The target is a DUF2218 domain-containing protein from Corynebacterium.

Target sequence: MTTESTAHVITDRPGRYGKQLTSHLGRRLQSSWDAEAEHGQITFGGEEFSGGLVGEVTLTAAEGTLLLELTTEEQHVEQIESVVGRHLVGFGKKDELNVSFERSNGTAGTSYTAADAPGPKPREER

Starting minibinder sequence: SNEEFLRKFFEYYSEGEVNEIVEEAIEKGLITEEEVEATDFNYEKLFEKYLPDYAYEKYGAEILAQ

The predicted pose of the binder on its target:
Amino acid sequence: MTTESTAHVITDRPGRYGKQLTSHLGRRLQSSWDAEAEHGQITFGGEEFSGGLVGEVTLTAAEGTLLLELTTEEQHVEQIESVVGRHLVGFGKKDELNVSFERSNGTAGTSYTAADAPGPKPREER
Amino acid sequence: SNEEFLRKFFEYYSEGEVNEIVEEAIEKGLITEEEVEATDFNYEKLFEKYLPDYAYEKYGAEILAQ
């Protein structure tokens, strides 16, 4: 069953984060970013290294916001939300980004803040 | 050398911490957002090309002490 999940990420630098996310995930996934249109996409094509996730993410930079639109199967939506959201809040710690997903199927989307970024394990803590 | 130092630097700092270091460098005028984007946010390439001395001088003692 296909579902959609949408997040509006409030930031003064939406094009920066749109390009940053597509560049980062594009190292292993098919992606594109059109700097003139400030629009891009990331395709999860069932690759083994990503746990077999299948879906499409589009990114649109607009005034003061980065629009994220996920189209995927219900069983994949939470994990794709996590990949996208955790990376963005990790990139955007200085801007204190918040990513909250809303799903078309009526189930609750996931939300991410700086506290949810992949935790650094600093080796210098000694 | 720089190559060995940068390898340890990227092992020591998380991706988020390196991103904050890059943001600081932009704020200080050591690099521009356009230069960062030109590397497609490949921070290993960015530091090798634009910031090798900055990274070594500012963080070298801490990283090499590990």
């Amino acid at each position: 069953m296909t579902t959609e999940s949408t997040a509006h990420v409030i930031t003064d630098r939406p094009g920066r984060y749109g390009k940053q996310l597509t560049s980062h995930l594009g190292r292993r996934l098919q992606s594109s970013w059109d700097a003139e249109a400030e629009h891009g996409q990331i395709t999860f094509g069932g690759e083994e290294f990503s746990g077999g996730l299948v879906g499409e993410v589009t990114l649109t930079a607009a005034e003061g916001t980065l629009l994220l639109e996920l189209t995927t199967e219900e069983q994949h939506v939470e994990q794709i939300e996590s990949v996208v959201g955790r990376h963005l809040v990790g990139f955007g710690k200085k801007d204190e980004l918040n990513v909250s997903f809303e799903r078309s199927n009526g189930t609750a989307g996931t939300s991410y803040t700086a506290a949810d970024a992949p935790g650094p394990k600093p080796r210098e803590e000694r | 050398s720089n190559e060995e130092f940068l390898r340890k630097f990227f092992e020591y700092y998380s991706e988020g911490e390196v991103n904050e270091i890059v943001e600081e460098a932009i704020e200080k005028g050591l690099i521009t957002e356009e230069e960062v984007e030109a590397t497609d946010f490949n921070y290993e390439k960015l530091f090798e090309k634009y910031l090798p001395d900055y990274a070594y001088e500012k963080y070298g003692a801490e990283i090499l002490a590990q």

All structures and outcomes here are computed predictions, not laboratory measurements.

## Candidate 1

Q: What does G16→F do in the binder's second helix?

A: It is predicted to boost binding greatly. Glycine only grazes the target's G90, whereas phenylalanine packs against H87, G90, F91 and P118, probably filling an empty, largely nonpolar space. The backbones of binder F10 and E11 also gain hydrogen bonds to target K121, while binder S14 leaves target P120. This candidate becomes the template, the best design so far, on which further mutations are made.

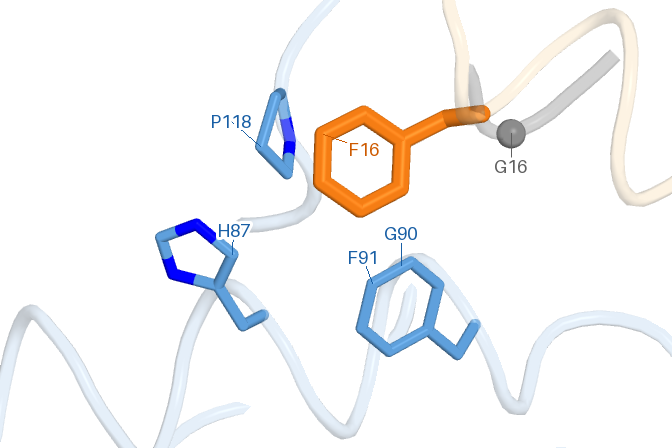
G16→F beside target H87, G90, F91 and P118, with the old side chain gray, the new one orange and target residues blue. The close-ups each come from a single predicted structure, whose polar contacts are dashed; the description keeps to bonds found in a majority of the models.

## Candidate 2

Q: How does Y43→W fare in the binder's fourth helix?

A: Predicted binding holds steady. Tyrosine's hydrogen bond to target Q20 gives way to a glancing contact. Binder D40 gains a hydrogen bond to target S23, while the backbone of binder E37 loses one to target K19. The template keeps Y43.

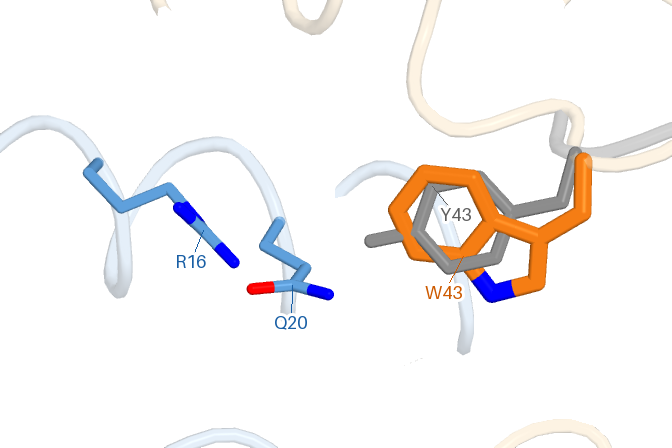
Y43→W with target R16 and Q20.

## Candidate 3

Q: What about Y43→F, which removes just the hydroxyl?

A: This is predicted to leave binding about the same, so the template stands. The hydrogen bond to target Q20 disappears again, with no new contacts elsewhere, suggesting that it contributes little.

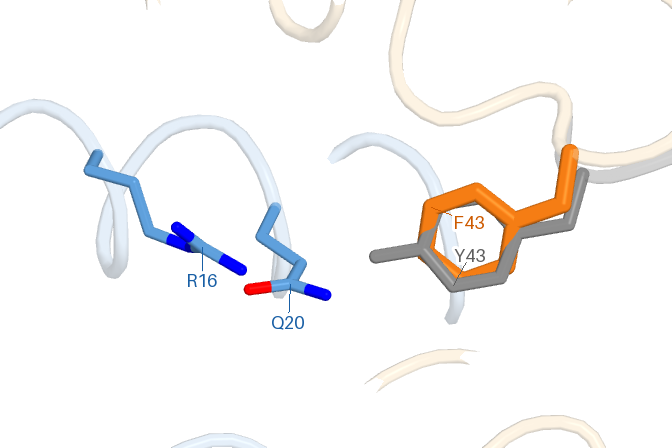
Y43→F with target R16 and Q20.

## Candidate 4

Q: What follows from E62→A, near the binder's C-terminus?

A: No real change in binding is predicted. Glutamate only brushes target R126, and alanine has no lasting contact, so there seems little to lose. Binder D40 picks up a hydrogen bond to target S23. The mutation is not kept.

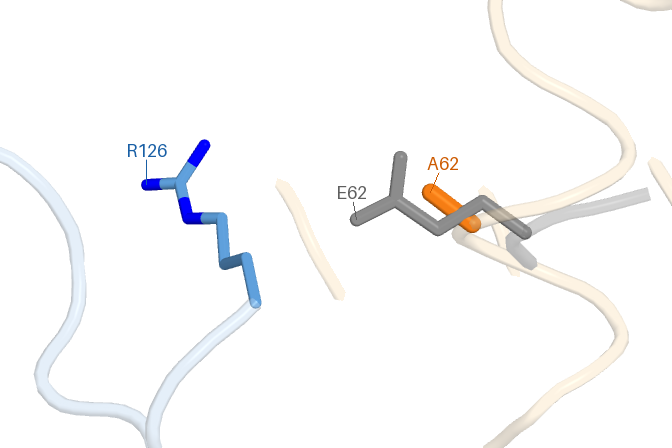
E62→A with target R126.

## Candidate 5

Q: How does F41→H affect the loop before the binder's fourth helix?

A: The mutation is predicted to diminish binding and is set aside. Phenylalanine rests against target R16, K19 and Q20, and its backbone hydrogen-bonds to R27. Histidine retains only R16 and Q20. Its smaller, more polar ring probably covers the nonpolar stems of these side chains less well.

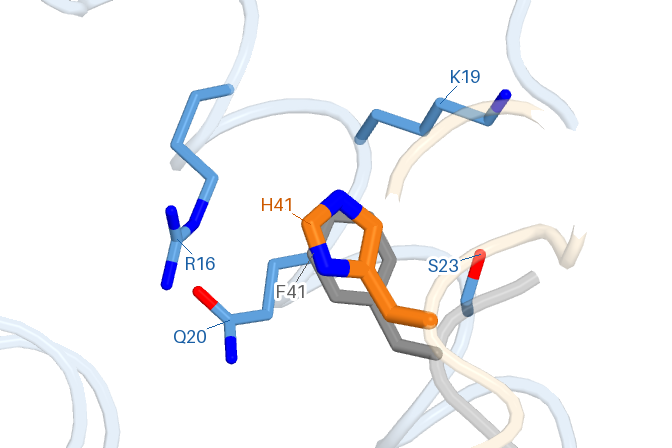
F41→H with target R16, K19, Q20 and S23.

## Candidate 6

Q: What happens with S14→P, just before the binder's second helix?

A: It is predicted to diminish binding sharply. Serine lies against target K121, but proline meets P120 instead, and binder F10 and E11 lose their backbone hydrogen bonds to K121. Proline's rigid ring may shift how this loop sits on the target. S14 stays.

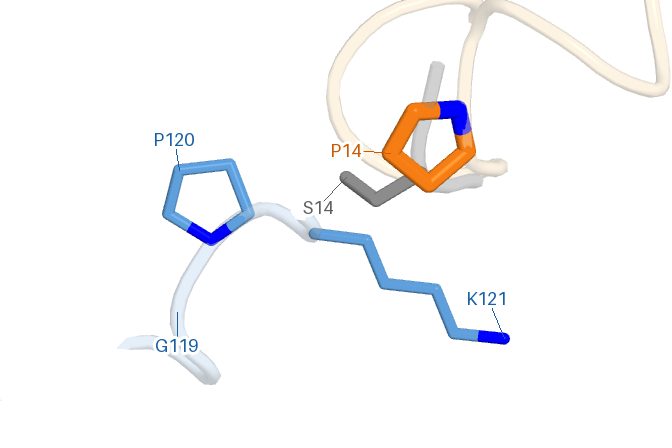
S14→P with target G119, P120 and K121.

## Candidate 7

Q: What is the effect of P52→A in the binder's fourth helix?

A: The change is predicted to boost binding. Neither residue makes lasting contact with the target, so contacts do not explain the gain. Alanine restores a backbone NH and may steady the helix. The template now carries F16 and A52.

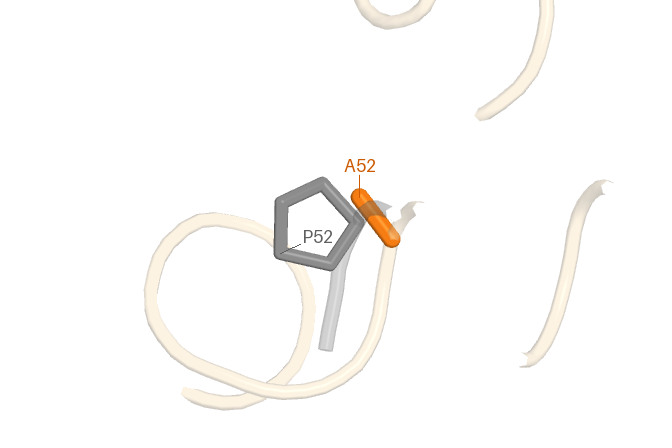
P52→A, with no target residue near enough to be drawn.

## Candidate 8

Q: How does the binder respond to F41→L?

A: Expect it to diminish binding greatly, so F41 remains. Leucine touches the same target residues, R16, K19 and Q20, but perhaps fits them less well than a flat ring. Elsewhere, binder F10 loses its hydrogen bond to target K121, and binder E27 its salt bridge to target K94. New contacts, including binder E15 with target F91 and binder D40 with target K19, apparently fail to compensate.

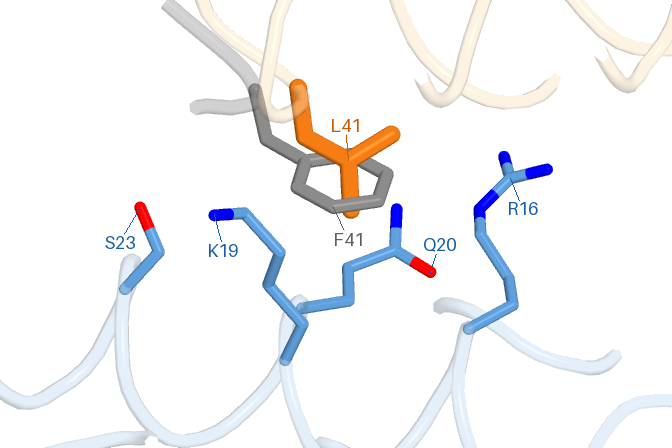
F41→L with target R16, K19, Q20 and S23.

## Candidate 9

Q: What does E20→V do in the binder's second helix?

A: Binding is predicted to stay much as it is. Glutamate leans on target K93, while the shorter valine makes no persistent contact, so that packing looks dispensable. The template is unchanged.

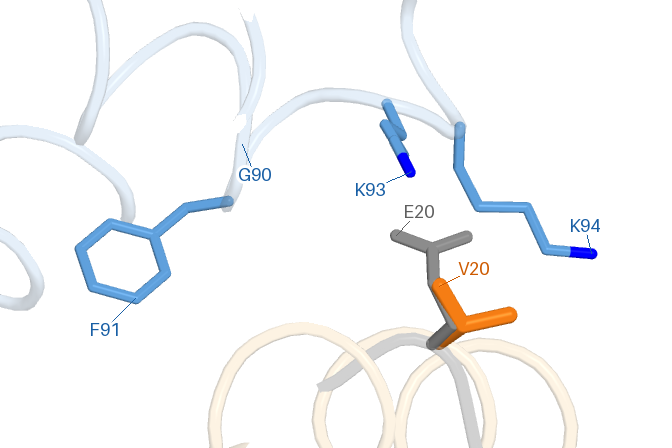
E20→V with target G90, F91, K93 and K94.

## Candidate 10

Q: And E17→Y, in the same helix?

A: This mutation is predicted to diminish binding substantially. Both residues pack against target P120, but neutral tyrosine gives up the salt bridge to R126. Binder F10 and E11 also lose their hydrogen bonds to target K121, though binder E20 trades packing for a salt bridge with target K93. Lost charge and added bulk may both matter. E17 is retained.

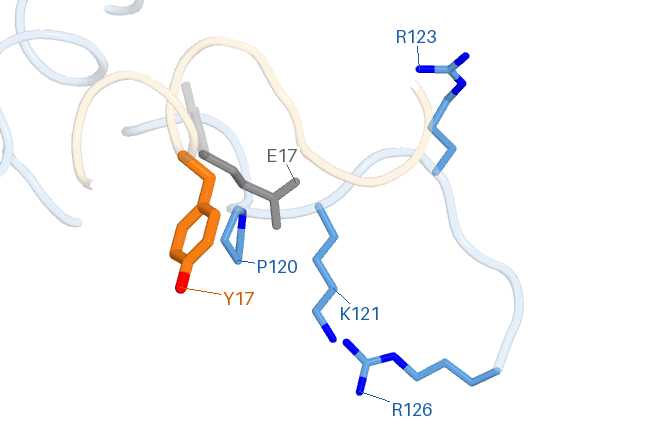
E17→Y with target P120, K121, R123 and R126.

## Candidate 11

Q: What comes of the charge reversal E33→K in the binder's third helix?

A: It is predicted to diminish binding and is not adopted. The salt bridge to target R13 vanishes, and lysine finds no stable partner, plausibly because the nearby arginines repel it. Binder D40 does gain a hydrogen bond to target S23.

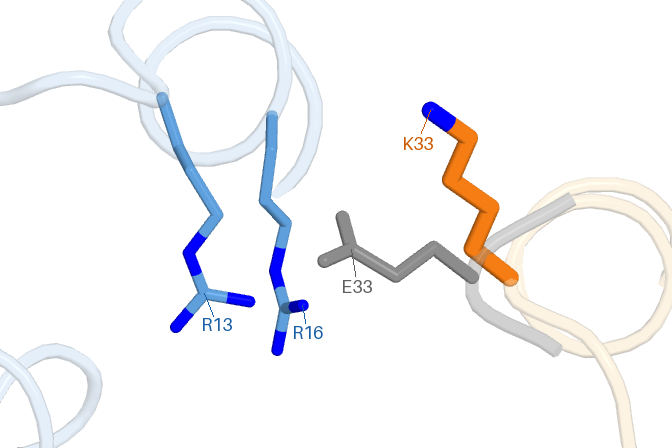
E33→K with target R13 and R16.

## Candidate 12

Q: How does E15→D fare in the binder's second helix?

A: Predicted binding is essentially unchanged, as is the template. Aspartate preserves the hydrogen bond to target H24 and the salt bridge to R27, and also packs against H24. Binder E33 adds contacts with target R13 and R16. Either acid seems able to serve here.

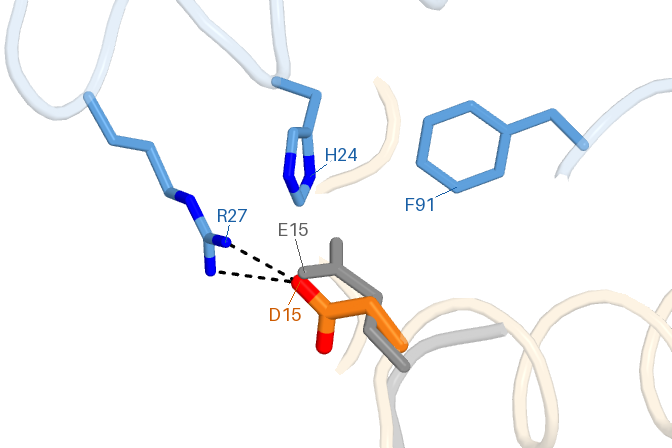
E15→D with target H24, R27 and F91.

## Candidate 13

Q: What does F16→K do to the binder?

A: It is predicted to diminish binding severely. Phenylalanine nestles among target H87, G90, F91 and P118, but with lysine the complex cannot be modelled reliably, leaving no contacts to compare. Burying a charge in that patch is probably costly. The template keeps F16.

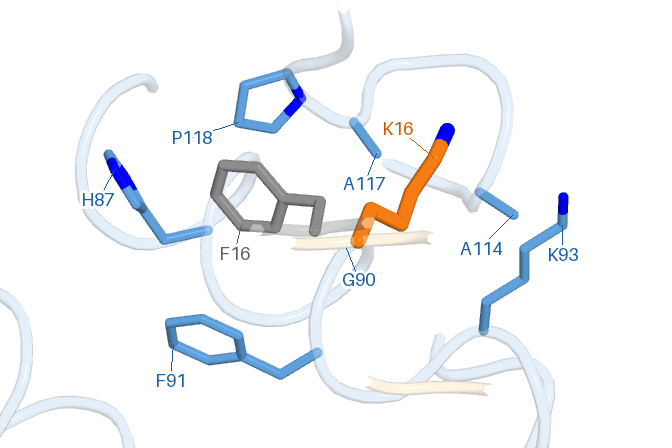
F16→K with target H87, G90, F91, K93, A114, A117 and P118.

## Candidate 14

Q: What results from E33→Q?

A: The predicted effect on binding is neutral, and E33 stays. Glutamine replaces the salt bridge to target R13 with hydrogen bonds to R13 and R16, and packs against R16. Binder E17 gains a hydrogen bond to the backbone of target K121. Alongside the lysine result, this suggests that position 33 needs a hydrogen-bond acceptor more than a negative charge.

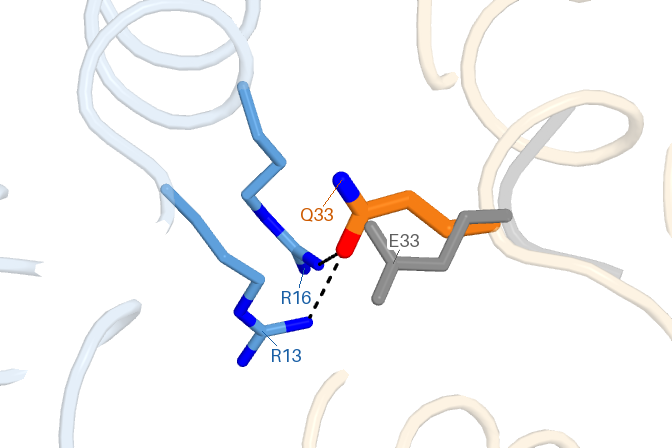
E33→Q with target R13 and R16.

## Candidate 15

Q: How does F16→V compare with the template?

A: Valine is predicted to diminish binding markedly and is not kept. It still touches target G90 and P118 but misses H87 and F91, while binder E20 switches from packing to a salt bridge with target K93. Being nonpolar seems insufficient without the ring's reach.

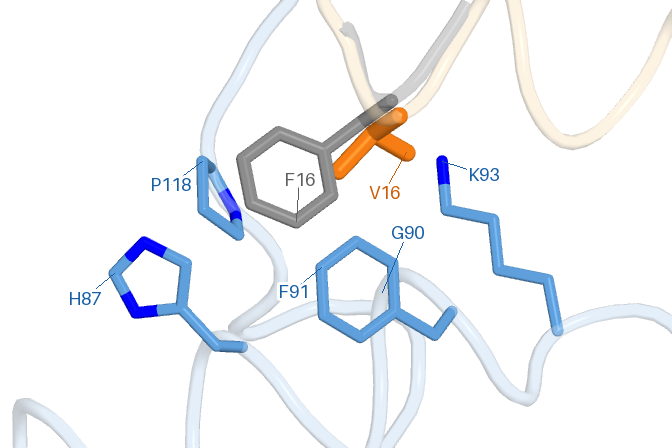
F16→V with target H87, G90, F91, K93 and P118.

## Candidate 16

Q: What happens with F41→G?

A: It is predicted to diminish binding drastically, so F41 stays. Glycine has no side chain to lay against target R16, K19 and Q20, and no trustworthy bound arrangement emerges. Lost packing and a more flexible loop could both contribute.

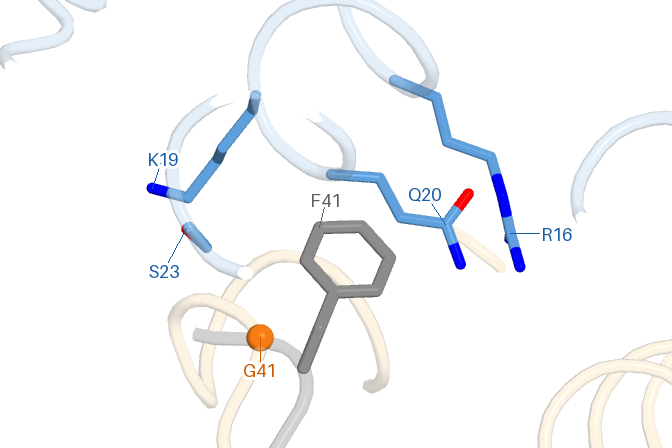
F41→G with target R16, K19, Q20 and S23.

## What the target wants

The best design is candidate 7, carrying G16→F and P52→A. It has a confidently modelled interface and is predicted to bind far more strongly than the starting design.

Final sequence: SNEEFLRKFFEYYSEFEVNEIVEEAIEKGLITEEEVEATDFNYEKLFEKYLADYAYEKYGAEILAQ

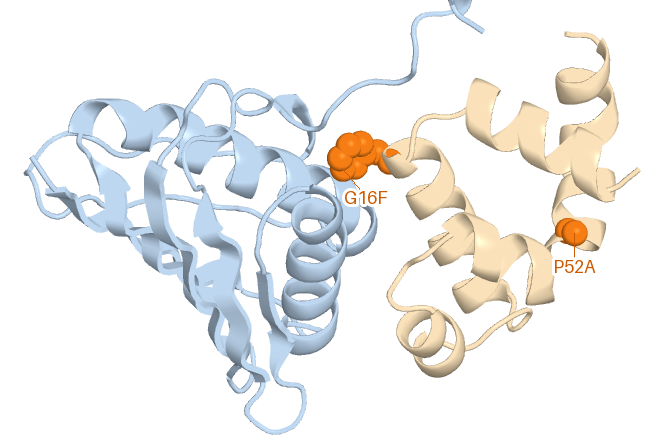
The final complex, with the target pale blue, the binder pale orange and side chains that differ from the start as orange spheres.

The predictions favor phenylalanine at two binder positions. F16 fills the patch formed by target H87, G90, F91 and P118, where glycine, valine and lysine all fare much worse. F41 covers target R16, K19 and Q20, where histidine, leucine and glycine all fall short.

Around these anchors, they favor acidic or polar partners for the target's arginines: glutamate at binder position 17 for R126, either acid at 15 for R27, and glutamate or glutamine at 33 for R13. Binder N19, E23, E27 and E37 also make polar contacts, but their importance is untested. Binder positions 20, 43 and 62 tolerate the mutations tried, and alanine is preferred to proline at 52, away from the interface.

The predictions argue against lysine at binder position 33, proline at 14 and tyrosine at 17. The last two both cost the binder its F10 and E11 backbone hydrogen bonds to target K121, which appear worth preserving.